Biochemist: A loop methionine, ringed by antibody side chains, stands out at this site on a GFA family protein from Sphingomonadaceae.

The target is: MIIASCHCGGVELELPRAPEEILQCNCSICRKSGFMGVYYRDGEVAVRGAVDGYVRSDMAEPPCMTMWRCKTCGILTHWTLLDEWPYADMPRPDRMGVNARLLDPALIEGLPVQHNDGASM

The starting antibody Fv is: VH: QVQLQESGAELMKPGASVKLSCKTSGYTFTNHYIEWLKQRPGHGLEWVGEISPKSGSAKYNEKFKGRATFTADTSSNMAYMQLSSLTTEDSAIYYCARVDFYYGPFFFYWGQGTSVTVSS VL: DIVMTQSPSSLSVSAGEKVTLSCKSSQSLYLQQFDMDLLAWYQQKPGQAPKLLIYGASFRKSGVPDRFTGSGSGTDFTLTISSVQAEDLAVYYCQNANRGSTTFGAGTKLELK

The two are predicted to dock like this:
Amino acid sequence: MIIASCHCGGVELELPRAPEEILQCNCSICRKSGFMGVYYRDGEVAVRGAVDGYVRSDMAEPPCMTMWRCKTCGILTHWTLLDEWPYADMPRPDRMGVNARLLDPALIEGLPVQHNDGASM
Amino acid sequence: QVQLQESGAELMKPGASVKLSCKTSGYTFTNHYIEWLKQRPGHGLEWVGEISPKSGSAKYNEKFKGRATFTADTSSNMAYMQLSSLTTEDSAIYYCARVDFYYGPFFFYWGQGTSVTVSS
Amino acid sequence: DIVMTQSPSSLSVSAGEKVTLSCKSSQSLYLQQFDMDLLAWYQQKPGQAPKLLIYGASFRKSGVPDRFTGSGSGTDFTLTISSVQAEDLAVYYCQNANRGSTTFGAGTKLELK
């Protein structure tokens, strides 16, 4: 069991296993927030503490995810897909994202980094 | 039922400009990007670009940047593509299409295509 | 740009035969964020717009016959038609569905003998 936390300690994430790779996206929200993605199945990360949500709505299509941050220190901690999935023709993925910057640096140092061109988003 | 209805065939001369239209129905127009594609005989499909009807923001394939212009009219649910400085290489069928999922733009819905012929 | 290479460029088969079409991308199409390969297959009959058959490499669009199966991941993908019918005469295209940089293969033309 691995614990990741925001800066103030008010939000903790319990990860079931260490990440094996990181995704770094250059899209506007990742660039502005510093989010580095590690991914788990929906529901396998326990979240404790007070969080605020931002439903990402900068695209034309209906929003599908909430970006969560610590209510106290503002650090972006994770994202989840909306329970009410807006795309009738496609199944809801079994996915959530955790900000790797919240992990102990020793756990992420040296991991392979996949770079994604999200700026086209 | 989602429908995209494109304008009729165009016969053009080199150097002219053409404006193609895509009338949409059966969904909320501002909720989905409109994609434009080009198909020349023997050359397959080529992405021209996309527009958000919600914001009016557009993104273009570099090959068409500066010559293609997308607009959208939310009062009439119409998307438009204007292509300027036409050459015979622009002779093609042009499609409008709608995508459903931002992170995976699969083209679930297509217009019937508009034929553009450019000849001297 | 991601180059999509389809093979064969054309083939001629008898009705009822199993057909396998290949599509290879110059880069992985796997999107970690959604655990999905950004690969689609389209069918285009003469004089018609393309029609989506398969999205996410393996998900069949509603209304597409069960004989069409998409498979593969990463850079190597296939479309299989388990028993070709007369109405399957078309050109088949694969698509790299990365937003803002979508590209298509050159197509595979399927003919019946």

Structural biologist: That is target M90. Numbering runs sequentially along each chain, and antibody residues carry the label heavy or light. All structures and binding effects here are computed predictions, not experimental findings.

Biochemist: Would light L31F, in CDR-L1, be expected to raise or lower binding?

Structural biologist: Neither, most likely. The leucine only grazes target N116, and phenylalanine merely brushes target N116 and M121. The starting design stays.

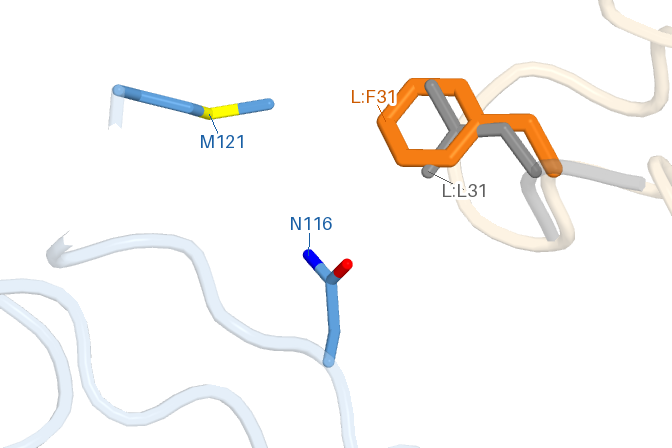
Light L31F near target N116 and M121, with the old side chain gray, the new one orange and target residues blue. Only one of the repeated predictions is pictured each time, with dashes for its possible hydrogen bonds; the text goes by what most predictions agree on, which may be fewer bonds.

Biochemist: Does heavy Y102N with heavy Y103F, in CDR-H3, damage binding?

Structural biologist: It does; predicted binding suffers badly, and both are dropped. Heavy Y102 lies against target M59, E61 and M121. Asparagine keeps only M59 of these, while hydrogen-bonding to target Y87 and the P62 backbone. Heavy 103 leaves target M59 and M65 for M90. The new polar bonds may not repay the lost packing, but neither swap can be blamed alone.

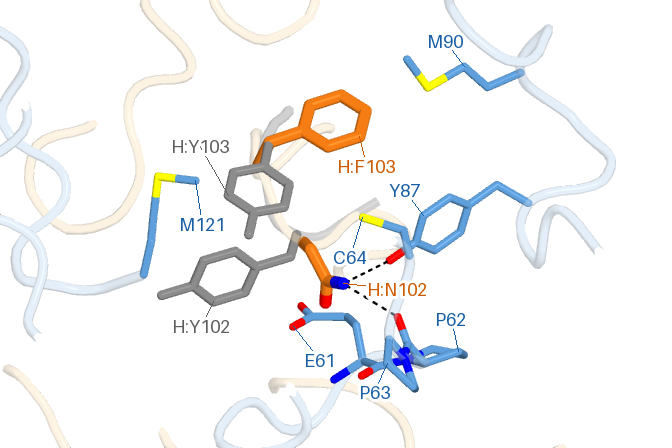
Heavy Y102N and Y103F with target E61, P62, Y87, M90 and M121.

Biochemist: Is the variant with heavy Y102S and F106D a weaker or stronger partner?

Structural biologist: Weaker, by prediction, so it is set aside. Serine hardly reaches the tyrosine's former partners, and aspartate gives up the phenylalanine's contact with target M90. Light K61 gains a salt bridge to target D89, but heavy F108 and Y109 lose their hold on that loop.

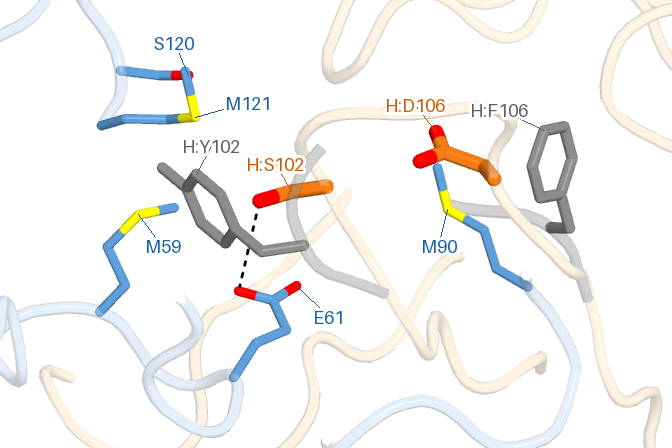
Heavy Y102S and F106D with target M59, E61, M90 and M121.

Biochemist: Should heavy Y102M with light D35Q go into affinity maturation?

Structural biologist: No; the pair is predicted to undermine binding severely. Beforehand, heavy Y102 meets target M59, E61 and M121, and light D35 in CDR-L1 meets target R95. The variant cannot be placed reliably on the target, so contacts offer no explanation.

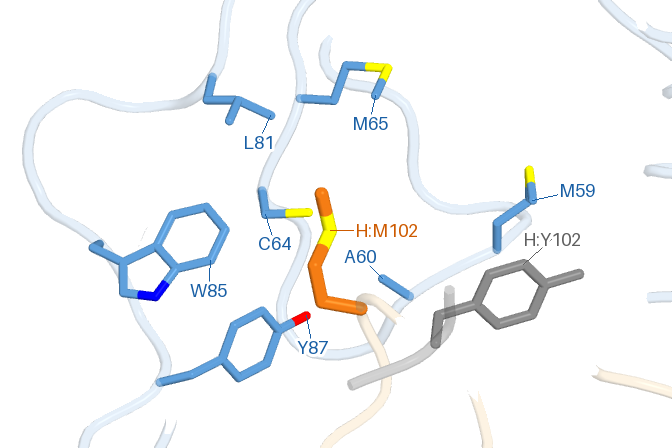
Heavy Y102M with target M59, M65, W85 and Y87.

Biochemist: Does heavy Y109A with light D35T make it bind better?

Structural biologist: No, modelled binding is worse, and the starting design stands. Alanine removes the hydrogen bond from heavy Y109, in CDR-H3, to target D89. Light 35 leaves target R95 and hydrogen-bonds to target Y39 and, through its backbone, N116. The antibody also sits differently, which obscures the cause.

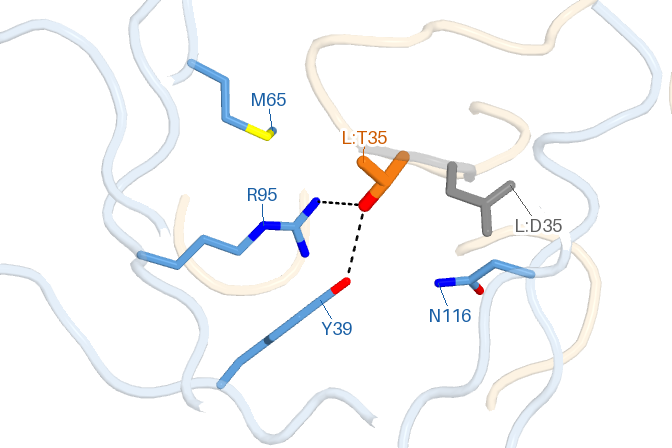
Light D35T with target Y39, R95 and N116, the old binder laid onto the new pose.

Biochemist: Would heavy G104P with light Q32L raise or lower binding?

Structural biologist: Raise it, the predictions say, making this the best design so far. Light Q32 rests against target E21 and Y39 and hydrogen-bonds to Q114. Leucine keeps that packing and adds the hydrophobic target I22 and L23, while its backbone bonds to R95 as before and now to Q114. Heavy 104 makes no lasting contact either way, though proline may stiffen CDR-H3. The pose shifts, and the credit cannot be divided.

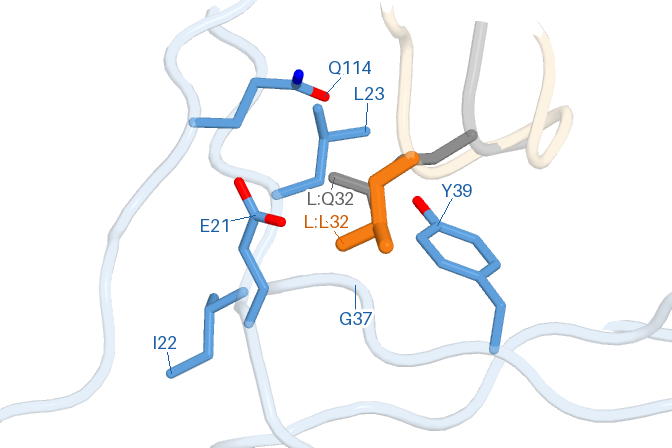
Light Q32L with target E21, I22, L23, Y39 and Q114.

Biochemist: Assess whether adding heavy Y102P damages binding.

Structural biologist: It doesn't; predicted binding improves, and the swap is kept. The tyrosine now sits against target M65, W85 and P93, whereas proline meets A60 and Y87. The pose shifts again, and heavy Y33 and S52 engage target E61. Proline may favor a loop shape that fits better. The earlier replacements here all come paired with other swaps, so they do not prove a need for tyrosine.

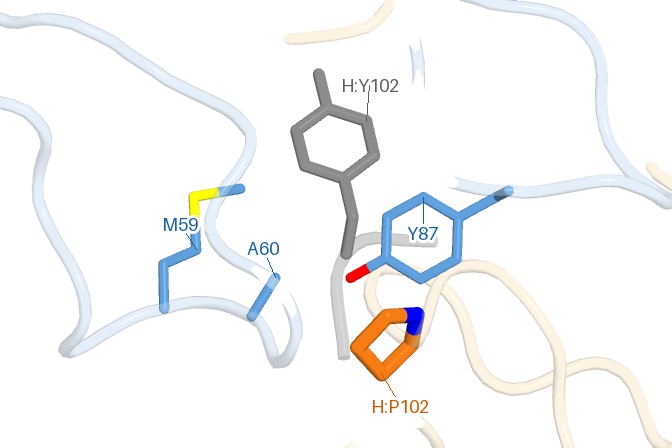
Heavy Y102P with target M59, A60 and Y87, the old binder laid onto the new pose.

Biochemist: Is the heavy F108A variant a weaker or stronger partner?

Structural biologist: Far weaker, as modelled, so phenylalanine stays. Its ring, in CDR-H3, lies on target D89 and M90, and alanine appears too short to reach either.

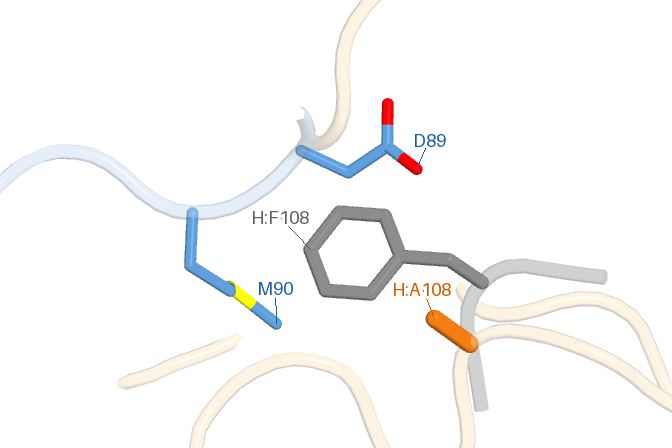
Heavy F108A with target D89 and M90.

Biochemist: Should light L31F go in on this background?

Structural biologist: Yes; it is predicted to boost binding and joins the best design so far. Leucine only skims target Q114, while phenylalanine settles against target L23 and N116. The same swap is neutral in the first round, so the intervening changes probably bring that surface within the ring's reach.

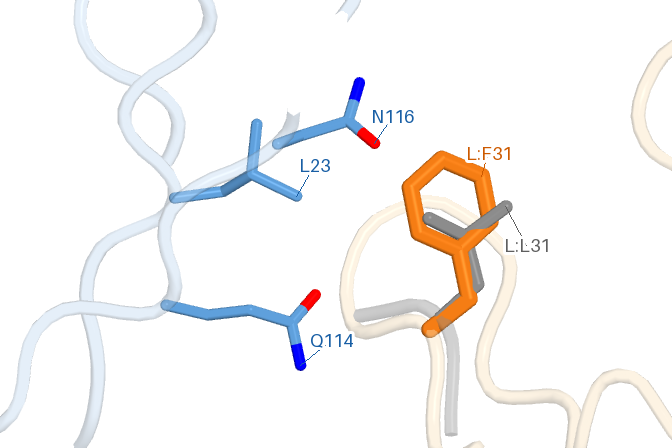
Light L31F with target L23, Q114 and N116.

Biochemist: Quick question: does light L32F improve binding?

Structural biologist: No, computed binding falls sharply, and leucine is retained. The ring gains packing against target Q114 and N116 but loses E21, I22 and the backbone bond to Q114. Light F31 also comes off target L23, suggesting that adjacent rings crowd this patch.

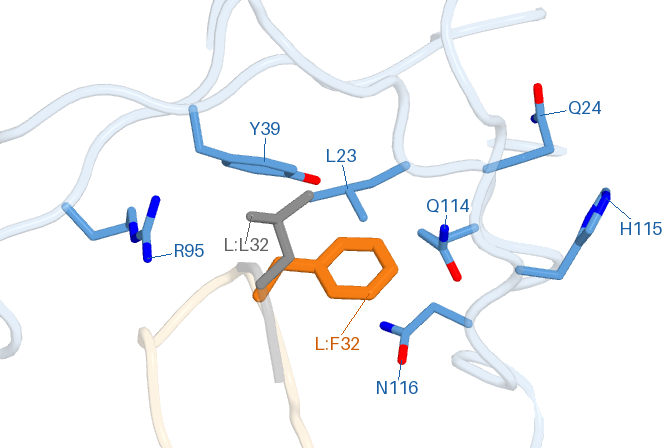
Light L32F with target L23, Y39, R95, Q114 and N116.

Biochemist: Relative to the best design so far, would heavy Y103S raise or lower binding?

Structural biologist: It is expected to lower it greatly, so tyrosine remains. That side chain lies against target M59 and M121 and hydrogen-bonds to the M59 backbone. Serine loses all this and just grazes target M90. Its hydroxyl is presumably on too short a stalk to substitute.

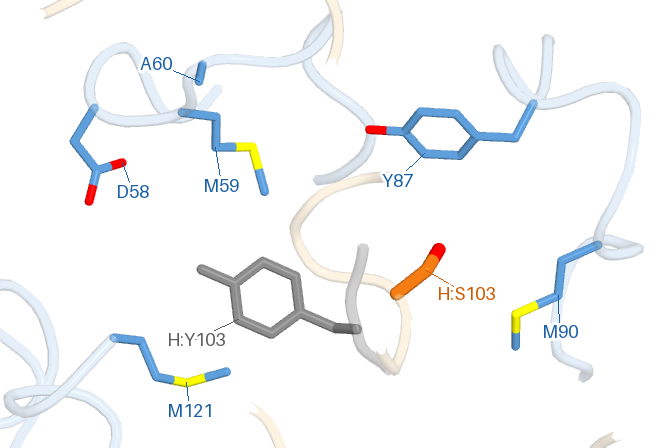
Heavy Y103S with target M59, M90 and M121.

Biochemist: Does heavy T30H, in CDR-H1, damage binding?

Structural biologist: It doesn't; predicted binding is stable. Either residue only brushes target E61 at the interface's edge. The swap is not carried forward.

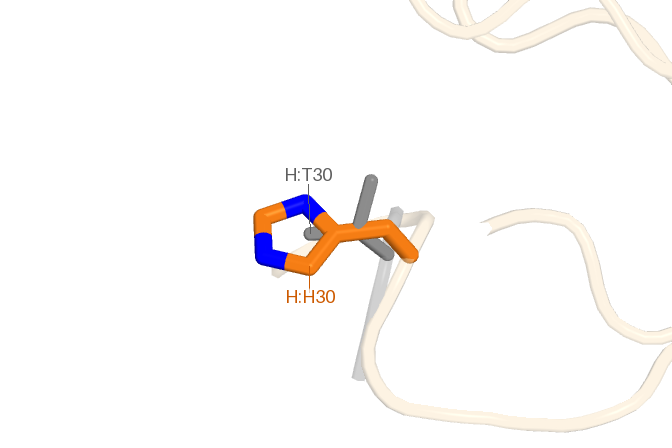
Heavy T30H, with no target residue close enough to be drawn.

Biochemist: Is the heavy F106V variant weaker or stronger?

Structural biologist: Weaker in the predictions, and it is discarded. Valine is hydrophobic but loses the ring's contact with target M90, as aspartate does in the earlier pair. Reach seems to matter as well as greasiness.

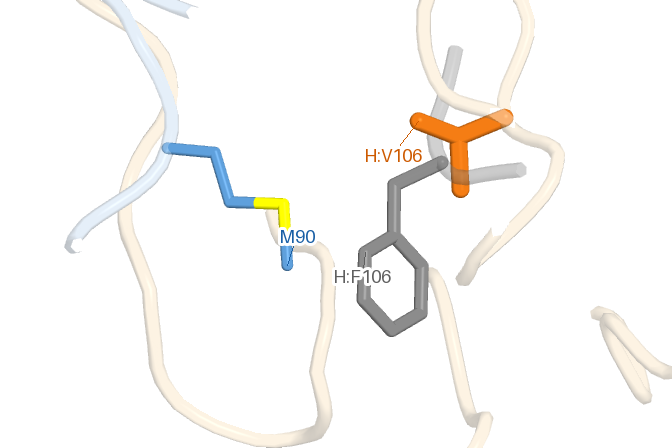
Heavy F106V with target M90.

Biochemist: Should light L32I go into affinity maturation?

Structural biologist: No; it is expected to weaken binding. Isoleucine keeps the backbone bonds to target R95 and Q114 and adds packing on Q114, but loses target I22. Branching nearer the backbone may suit this spot less well, though the contact change is small.

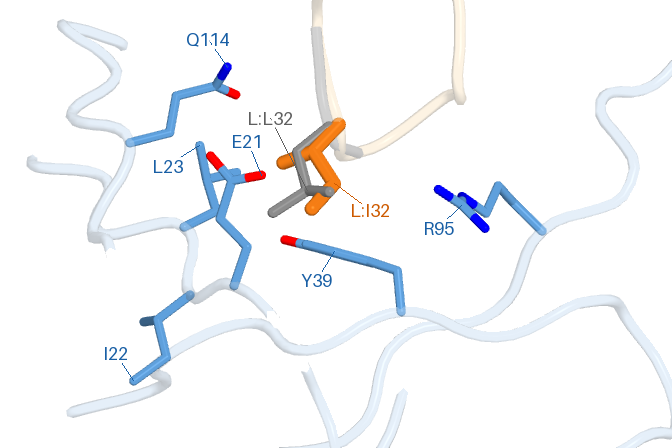
Light L32I with target E21, I22, L23, Y39 and Q114.

Biochemist: Does heavy F101L make it bind better?

Structural biologist: No, predicted binding drops, so phenylalanine stays. This CDR-H3 ring spans target M59, C64, W85, Y87 and M90. Leucine holds only W85 and Y87, apparently too small to bridge the two target loops.

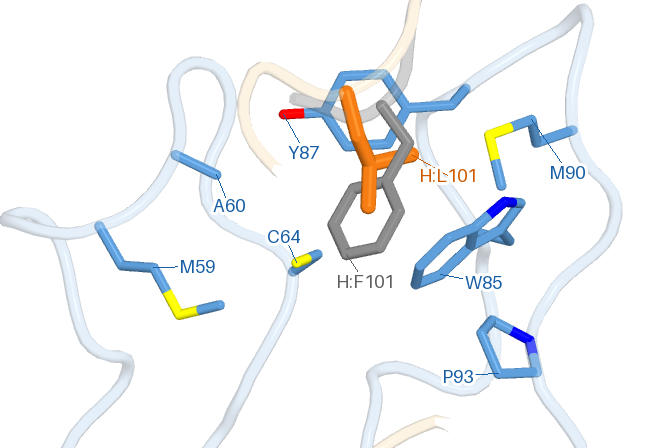
Heavy F101L with target M59, C64, W85, Y87 and M90.

Biochemist: Which design is best overall?

Structural biologist: The one carrying heavy Y102P and G104P with light L31F and Q32L. It is predicted to bind far better than the start, with a confidently modelled interface.

Its sequence is: VH: QVQLQESGAELMKPGASVKLSCKTSGYTFTNHYIEWLKQRPGHGLEWVGEISPKSGSAKYNEKFKGRATFTADTSSNMAYMQLSSLTTEDSAIYYCARVDFPYPPFFFYWGQGTSVTVSS VL: DIVMTQSPSSLSVSAGEKVTLSCKSSQSLYFLQFDMDLLAWYQQKPGQAPKLLIYGASFRKSGVPDRFTGSGSGTDFTLTISSVQAEDLAVYYCQNANRGSTTFGAGTKLELK

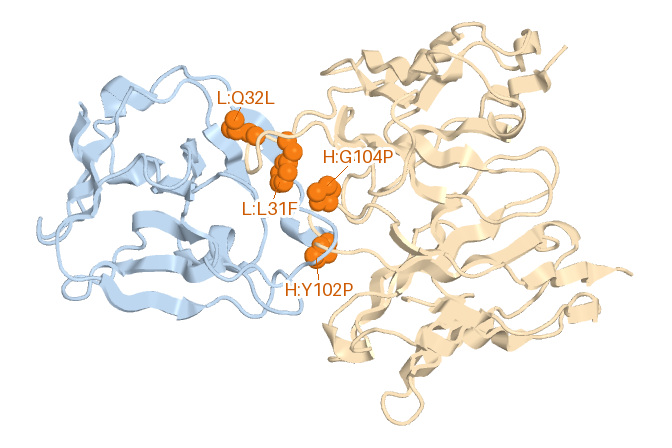
The final complex, with the target pale blue, the binder pale orange and side chains that differ from the start as orange spheres.

Biochemist: What does this target want from a binder?

Structural biologist: The predictions favor CDR-H3 aromatics against the target's methionine-rich loops: heavy F101 bridging target M59 and M90, heavy Y103 on target M59 and M121, and heavy F106 and F108 on target M90. Smaller side chains fare worse at each, especially heavy 103 and 108. Proline is favored at heavy 102. Proline at heavy 104 and the heavy Y109 bond to target D89 have support only from paired swaps.

In CDR-L1, the predictions favor leucine at light 32, against target I22, L23 and Y39, and phenylalanine at light 31 once the other retained swaps are present. They argue against isoleucine at light 32, and more strongly against phenylalanine, so this patch seems to need a particular hydrophobic shape more than extra bulk.